Q: What is the chemical problem at this site? The target, a heavy-metal-associated domain protein, offers a surface where acidic and basic side chains sit side by side, next to a loop with exposed backbone.
Target sequence: MTEKTTLVINDMTCNHCVGTVRKAIEDALPGAQVDVDLATHRVSFTGDRSKAEDAIREAGYTPEAA
Starting antibody, heavy and light variable domains: VH: QVQLQESGPGLVKPSETLSLTCTVSGGSNPWSRQAWGWIRQPPGKGLEWIGSIDYNRITNYNPSLKSRVTISVDTSKNQFSLKMNSMTAADTAVYYCARAHPKRDPLTGRIIFSEISYWGQGTLVTVSS VL: QSALTQPPSVSGAPGQRVAISCTGSSAIFGAGRSIHWYQQLPRTAPKLLIYGSTSRRSGVPDRFSGSQSGTSASLVITGLQPEDEADYFCQSFDSSLNAYVFGTGTKVTVL

The predicted pose of the binder on its target:
Amino acid sequence: MTEKTTLVINDMTCNHCVGTVRKAIEDALPGAQVDVDLATHRVSFTGDRSKAEDAIREAGYTPEAA
Amino acid sequence: QVQLQESGPGLVKPSETLSLTCTVSGGSNPWSRQAWGWIRQPPGKGLEWIGSIDYNRITNYNPSLKSRVTISVDTSKNQFSLKMNSMTAADTAVYYCARAHPKRDPLTGRIIFSEISYWGQGTLVTVSS
Amino acid sequence: QSALTQPPSVSGAPGQRVAISCTGSSAIFGAGRSIHWYQQLPRTAPKLLIYGSTSRRSGVPDRFSGSQSGTSASLVITGLQPEDEADYFCQSFDSSLNAYVFGTGTKVTVL
């Protein structure tokens, strides 16, 4: 079972934000399993946490540890 | 990758106005959810923040420079600019344009800038009579 | 003075550990602000190493680490390499000045 990392992104507040965050992670981590839950402001993904955090910040969002 | 390049005069006379432009290339949607700023470094000395502009076009200036600094954005040219009036020899420095991560300050609700993720190469501006 | 204060210099032989402190007022540390760290090689622009006090930017070697406690933050370099010879600056936001502030800078010399 591939381990998933969960981050909280409190400034991800709309469906457009979800799309932007998902794309940022997918582009940085090709082949990653990415799940985004807008209601809880959470993203879960497989792969390198540091690359995902950098990509989320590059898109203008602030990820935090869950 | 986002790239930043400063352009402007390398020599300015005392009392005149410095005008610098930073051209932003690479990356997607540079004018959405990003913050942009200017930092300077006198030769052999430390770094000094000059000011910034956020994606809501709210400016924030170093209080010691605020009376003579203006930062603006021209999205049609992919540029942001620094204007600094009344230059003196003390303003001789390398000037960097930069992109900063915008973060909402939980204390004030304002967008404050966190880390500076990209820097231009820097341009030396000499103020000489 | 509202600056973040760093030692002017530290040195170490290749393979050794060096630490750079960054200390400041309660206007920074008491407000819960994060500390960011930059490397500036000679005659080049600074480059982000550590953000949020502890997070390495992607591509930064894991021999660089950051921490924050009380009124102090620290950048540690283990396994010091010749290419680590540079100036290092911390940076944060000073709420009493409503201004972004940089540390005084530390020159790391590799012996």
């Amino acid at each position: 079972m591939t381990e998933k990392t969960t981050l909280v992104i409190n400034d991800m507040t709309c469906n457009h934000c979800v799309g932007t965050v998902r794309k940022a992670i997918e582009d940085a981590l090709p082949g990653a399993q990415v799940d985004v839950d807008l209601a809880t402001h959470r993203v879960s993904f497989t792969g390198d946490r540091s690359k995902a955090e950098d990509a989320i910040r590059e898109a203008g969002y602030t990820p935090e540890a869950a | 990758q986002v790239q930043l390049q400063e352009s402007g005069p390398g020599l300015v006379k005392p009392s005149e106005t410095l005008s610098l432009t930073c051209t932003v290339s690479g990356g997607s949607n540079p004018w959405s959810r990003q913050a942009w700023g200017w930092i300077r470094q006198p030769p052999g000395k430390g770094l000094e923040w000059i000011g910034s502009i956020d994606y809501n076009r709210i400016t924030n200036y170093n209080p010691s420079l605020k009376s003579r600094v203006t930062i603006s954005v021209d999205t049609s040219k992919n540029q942001f600019s620094l204007k600094m009036n009344s230059m003196t020899a003390a303003d001789t420095a390398v000037y960097y344009c930069a992109r900063a991560h915008p973060k909402r300050d939980p204390l004030t609700g304002r967008i404050i800038f966190s880390e500076i993720s990209y820097w231009g190469q820097g341009t030396l501006v000499t103020v000489s009579s | 003075q509202s600056a973040l204060t760093q030692p002017p210099s530290v040195s170490g032989a290749p393979g050794q550990r060096v630490a750079i402190s960054c200390t400041g007022s309660s206007a920074i540390f008491g407000a819960g602000r994060s500390i960011h760290w930059y490397q500036q090689l000679p005659r080049t622009a600074p480059k982000l190493l550590i953000y949020g006090s502890t997070s390495r930017r992607s591509g930064v070697p894991d021999r660089f680490s950051g921490s924050q406690s009380g009124t102090s933050a620290s950048l540690v370099i283990t396994g010091l390499q010749p290419e680590d010879e540079a100036d290092y600056f911390c940076q944060s936001f000073d709420s009493s000045l409503n201004a972004y502030v940089f540390g005084t800078g530390t020159k790391v010399t590799v012996l």

A: A binder has to pair with the acids (D11, D54, E58) without crowding the basic R57 among them, and it has to replace the water it displaces from the G60–Y61 loop. Numbering runs sequentially along each chain. Every structure here, and every gain, loss or tie, is a computed estimate, not a measurement.

Q: Start with light S58T in CDR-L2. S58 uses its backbone to hydrogen-bond target D54. Does the change weaken or strengthen binding to the target?

A: Neither; predicted binding holds steady, and the starting design remains the current lead. T58 keeps the backbone bond and adds a side-chain hydrogen bond to D54. Both residues carry a hydroxyl, so the swap is probably too conservative to matter much.

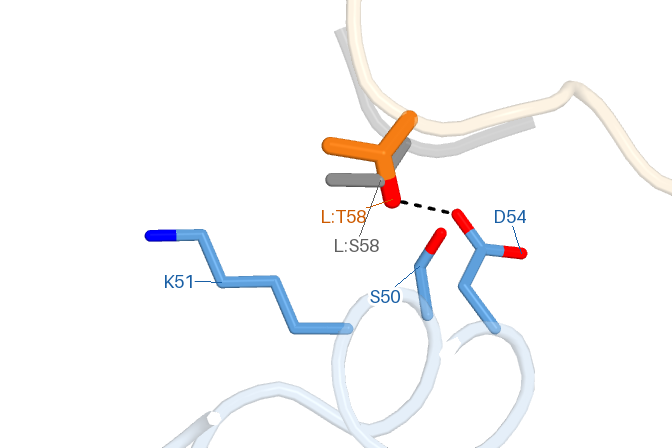
Light S58T in close-up, old side chain gray, new one orange, with target residues S50, K51 and D54 in blue. These views use one predicted model apiece and draw its polar contacts as dashes; a bond that most other predictions lack is treated as absent in the text.

Q: Next, two CDR-H3 changes together: heavy R99S and S114W. R99 forms a salt bridge with target E58, while S114 only grazes R57. Were the binder to carry both, how would it fare against the current lead?

A: Likely far worse, so neither is kept. The model finds no trustworthy placement for this variant, which leaves no new contacts to read. Serine cannot replace arginine's charge opposite E58, and tryptophan is far bulkier than serine. Either could be to blame; the trial doesn't separate them.

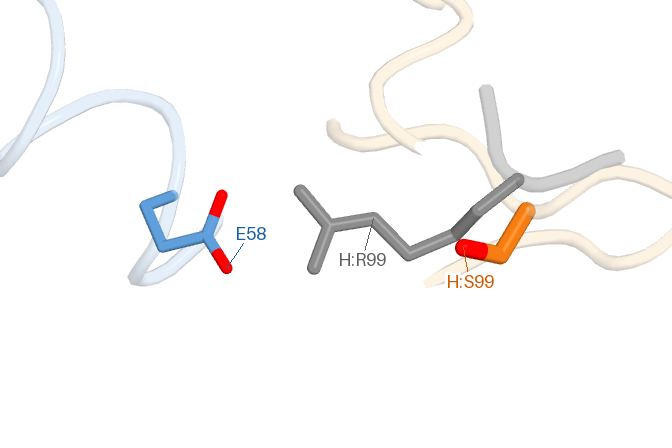
Heavy R99S near target E58, with the variant laid onto the earlier design's pose.

Q: Now heavy S114G with light Y51N. S114 has that slight contact with R57; Y51, a light framework residue, hydrogen-bonds D54 and lies against R57. For binding to the target, is the double variant an upgrade or a downgrade?

A: Neither; it is predicted to be a sideways move, and the lead stands. G114 has no lasting contact and N51 just brushes R57. Heavy H101 also loses its hydrogen bond to the R57 backbone. But light R57 now forms a salt bridge with D54, which may offset what goes missing.

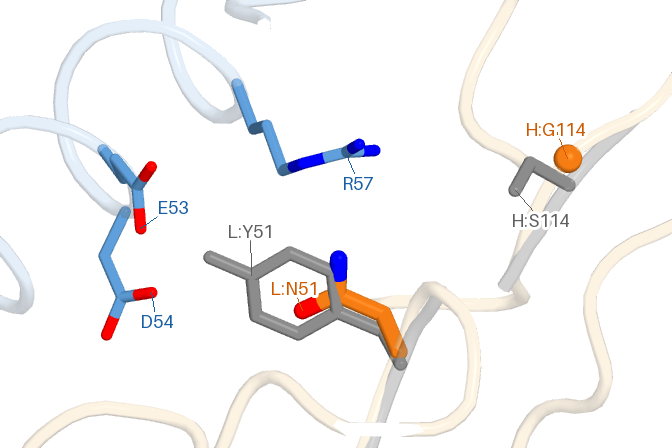
Light Y51N and heavy S114G, with target residues E53, D54 and R57.

Q: Quick sanity check on heavy P102G plus light A99T: gain, loss, or wash? P102, in CDR-H3, sits at the fringe of G60 and T62. A99, in CDR-L3, has no lasting target contact.

A: A wash, by prediction, and the lead is unchanged. G102 still skirts T62, T99 touches nothing steadily, and heavy H101 no longer rests against G60. Neither original side chain does much at the interface, which probably explains the small effect.

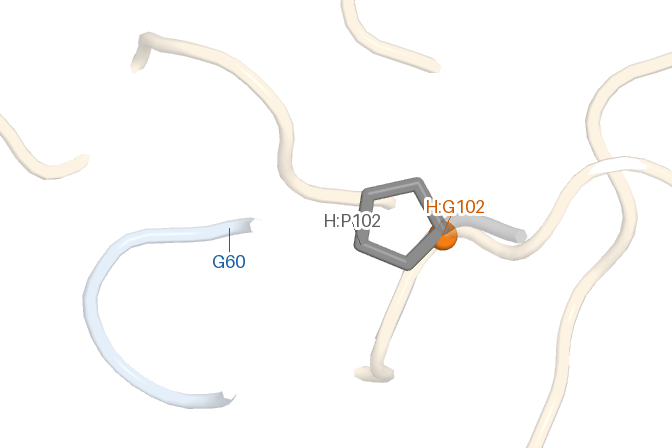
Heavy P102G beside target G60.

Q: Is light Y100L something I'd regret ordering, binding-wise? Y100 is in CDR-L3 and has no steady contact with the target.

A: No; binding is predicted to improve, and Y100L joins the current lead. L100 doesn't reach the target either. The visible difference is at heavy R99, which trades its salt bridge with E58 for a hydrogen bond to the E58 backbone. That exchange doesn't explain a gain, so the cause stays open.

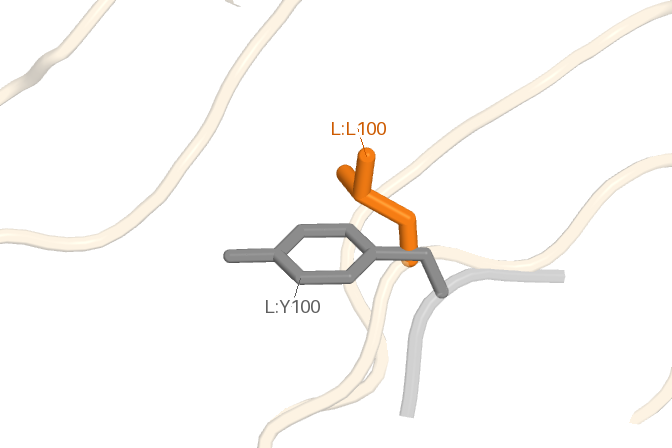
Light Y100L, with no target residue close enough to be drawn.

Q: A group of four: heavy R33K and E115Q, light R57S and S58D. R33, in CDR-H1, forms a salt bridge with D11, hydrogen-bonds the G60 backbone and lies against G60 and Y61. E115, in CDR-H3, salt-bridges target R57. In CDR-L2, light R57 lightly touches S50 and D54, while S58 contacts K51 and bonds D54 through its backbone. Does the set weaken or strengthen binding?

A: It weakens it, by a large predicted margin, and none of the four is kept. Again there is no reliable placement to read contacts from. E115Q gives up a charge opposite R57, R57S gives up a positive charge near D54, and S58D puts a negative one there. Those changes plausibly hurt, but the trial can't divide the blame.

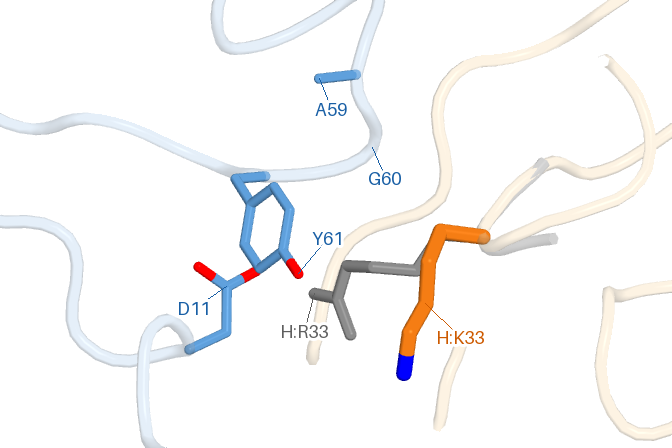
Heavy R33K near target D11, A59, G60 and Y61, with the variant laid onto the earlier design's pose.

Q: Then heavy S117R with light S58T. S117, in CDR-H3, has no lasting target contact; S58 still touches K51 and bonds D54 through its backbone. Were the binder to carry both, how would it fare against the current lead?

A: Likely far better, so both changes enter the lead. R117 forms salt bridges with D54 and E58 and lies along R57, despite the like charge there. T58 again bonds D54 through both backbone and side chain, and heavy R99 regains its salt bridge with E58. The new positive charge between two acids is the likelier driver, since S58T alone made little difference in the starting design, though this trial doesn't isolate it.

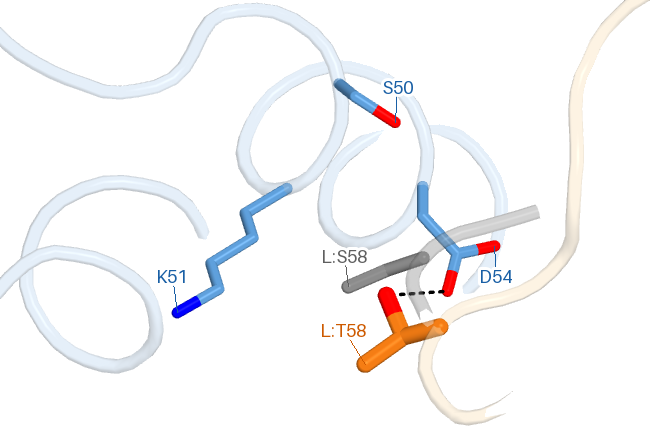
Light S58T in the two-change variant, with target residues S50, K51 and D54.

Q: Another four: heavy R33K and R117I, light Y51I and T58V. R33 holds D11 and the G60–Y61 loop; R117 bridges D54 and E58; Y51 hydrogen-bonds the D54 backbone and lies against D54 and R57; T58 bonds D54 twice. Upgrade or downgrade?

A: A downgrade, predicted to be a large one, and the lead keeps its original four residues. The antibody settles in a different pose. K33 now salt-bridges E58, I117 rests on D11, I51 on C14, and V58 meets T13 and L38. Isoleucine and valine can't pair with acids as the lost side chains did, a likely part of the problem, but the changes come as a block.

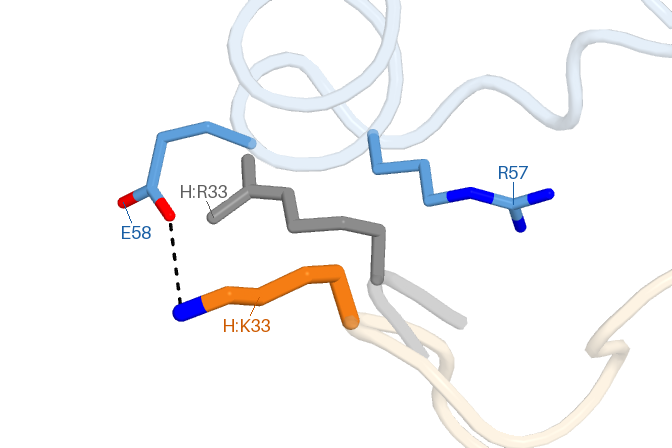
Heavy R33K near target R57 and E58, with the old binder laid onto the new pose.

Q: Quick sanity check on heavy I111Y: gain, loss, or wash? I111 is in CDR-H3, without a steady target contact.

A: A loss, by prediction, so I111 stays. Y111 makes no lasting contact either. The only recorded shift is that heavy R33 no longer rests against G60, which is thin evidence; the contacts don't really explain the drop.

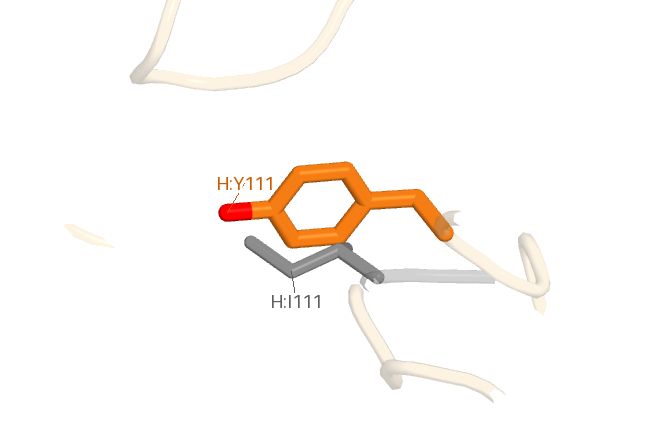
Heavy I111Y, with no target residue close enough to be drawn.

Q: Is heavy W31F something I'd regret ordering? W31 is in CDR-H1 and doesn't steadily touch the target.

A: Not really; predicted binding is about unchanged, and the lead keeps W31. F31 has no steady contact either. One aromatic side chain replaces another away from the target, so a small effect is unsurprising.

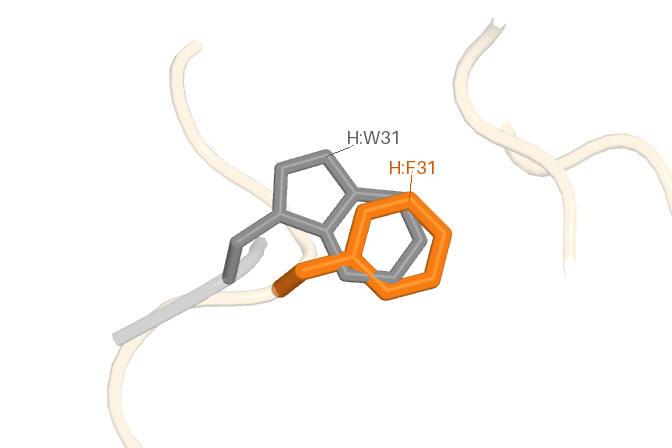
Heavy W31F, with no target residue close enough to be drawn.

Q: Four heavy-chain changes now: Y55F in CDR-H2, with I111Y, F113P and Y118R in CDR-H3. Y118 hydrogen-bonds E58 and lies against it; the other three have no steady target contact. Does the set weaken or strengthen binding to the target?

A: It strengthens it, the model predicts, and all four join the lead. R118 forms a salt bridge with E58, Y111 grazes D11, and F55 and P113 stay clear of the target. Heavy R33 moves its backbone-directed hydrogen bond from G60 to D11. Placing a positive charge against E58 may help, but no single change earns the credit. I111Y lost ground alone, so its effect may depend on its neighbours.

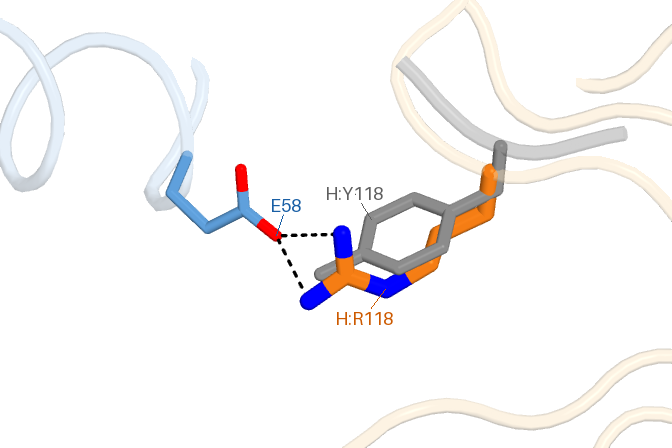
Heavy Y118R facing target E58.

Q: Were the binder to carry heavy R117S, how would it fare against the current lead? R117 salt-bridges D54 and E58, hydrogen-bonds the D54 backbone and lies along R57.

A: Likely far worse, and R117 stays. S117 makes no steady contact, and heavy R99 also loses its hydrogen bond to the E58 backbone. This is a single change, so the drop belongs to it: the lead appears to depend on that positive charge between D54 and E58.

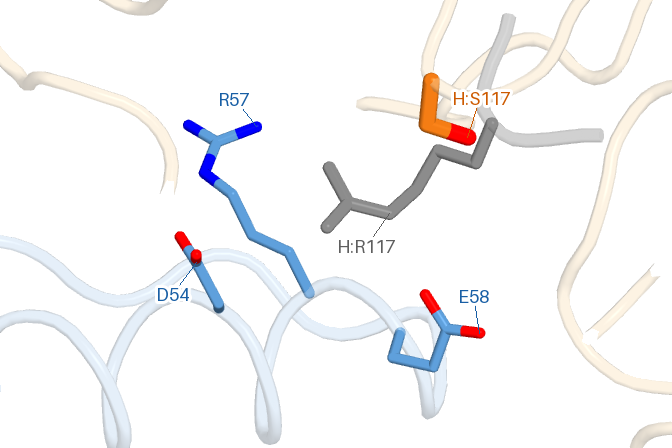
Heavy R117S near target D54, R57 and E58.

Q: Light R57H with T58R, both in CDR-L2. In the current lead, light R57 forms a salt bridge with E58, and T58 bonds D54 through backbone and side chain. Is the pair an upgrade or a downgrade?

A: Neither; a predicted sideways move, and the lead is unchanged. H57 hydrogen-bonds D54, while R58 only skims it. Heavy R99 drops its bond to the E58 backbone, and heavy K103 comes to rest on T62. Both new residues are polar and neither is acidic, which may be why this acidic patch tolerates them.

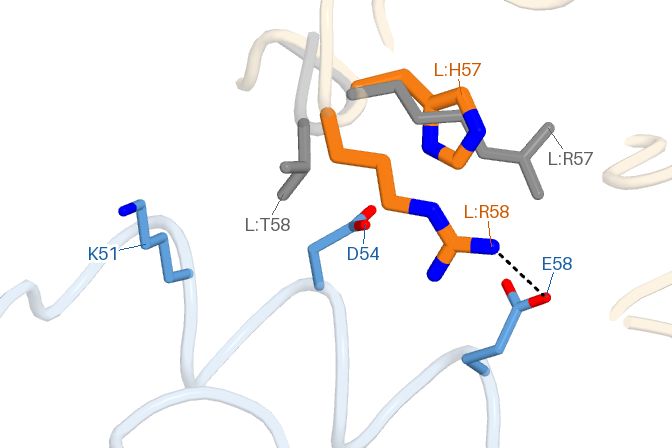
Light T58R and R57H near target K51, D54 and E58.

Q: Quick sanity check on heavy Y111I, R117S and R118Y with light T58S: gain, loss, or wash? Y111 grazes D11, R117 bridges D54 and E58, R118 bridges E58, and T58 bonds D54 twice.

A: A loss, and a large one by prediction; none is adopted. S117 and I111 have no steady contact, Y118 hydrogen-bonds E58 and lies against it, and S58 keeps only its backbone bond to D54. Two positive charges facing acids are gone. R117S alone is already predicted to be very costly, so it probably accounts for much of this, but the other shares are unknown.

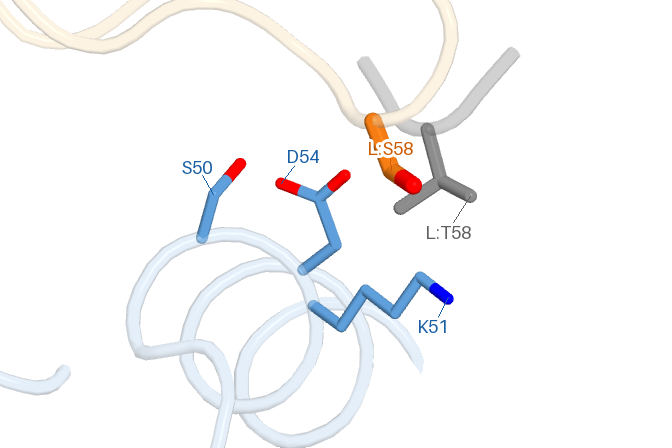
Light T58S, with target residues S50, K51 and D54.

Q: Is light R57D something I'd regret ordering, binding-wise? R57 holds E58 in a salt bridge.

A: Probably; binding is predicted to get much worse, and R57 stays. D57 sits close to D54, acid beside acid. Heavy R33, H101 and R117 each lose a hydrogen bond to the target's backbone as well. Reversing the charge in an acidic neighbourhood is the likely reason.

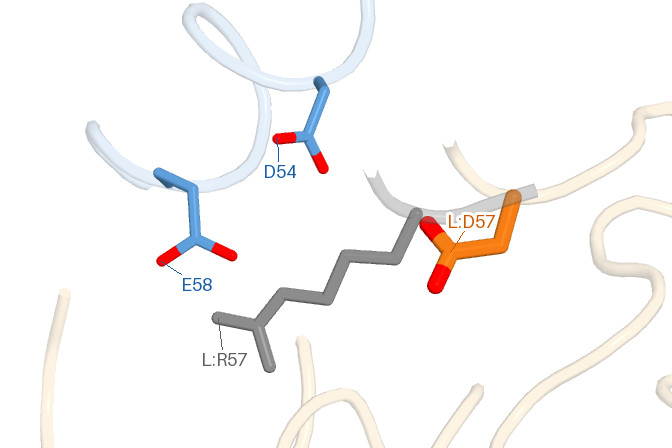
Light R57D near target D54 and E58.

Q: So which design stands at the end?

A: The one carrying light Y100L and S58T with heavy S117R, Y55F, I111Y, F113P and Y118R. It is predicted to be far better than the start, with a confidently modelled interface.
Final design, heavy and light variable domains: VH: QVQLQESGPGLVKPSETLSLTCTVSGGSNPWSRQAWGWIRQPPGKGLEWIGSIDFNRITNYNPSLKSRVTISVDTSKNQFSLKMNSMTAADTAVYYCARAHPKRDPLTGRYIPSEIRRWGQGTLVTVSS VL: QSALTQPPSVSGAPGQRVAISCTGSSAIFGAGRSIHWYQQLPRTAPKLLIYGSTSRRTGVPDRFSGSQSGTSASLVITGLQPEDEADYFCQSFDSSLNALVFGTGTKVTVL

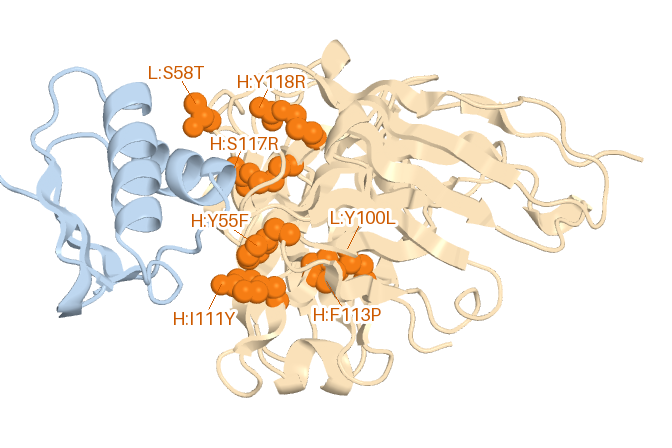
The whole final complex, target pale blue and binder pale orange, with side chains that differ from the start as orange spheres.

Q: What does this target want from a binder?

A: The predictions favor positive side chains facing its acids. Heavy 117 is the clearest case: arginine there reaches D54 and E58, and serine alone is very costly. Heavy R99 and R118 also pair with E58, and heavy R33 with D11; keeping arginine at all three looks prudent, though their changes were only tried in company.

Light 57 should not be acidic. Arginine suits it, and histidine is tolerated alongside T58R. Light 58 accepts serine or threonine, both able to bond D54; aspartate and valine appear only in losing groups. Heavy E115 answers the target's own R57, and heavy H101 spans R57 to T62; H101 was never varied, so its importance is inferred from contacts alone.

Avoid swapping the charged contacts for greasy or neutral side chains, and avoid adding acids near D54. Treat residues away from the interface with care too: light Y100L helps without touching the target, and heavy I111Y loses alone yet sits in the best design. Contacts don't explain either result.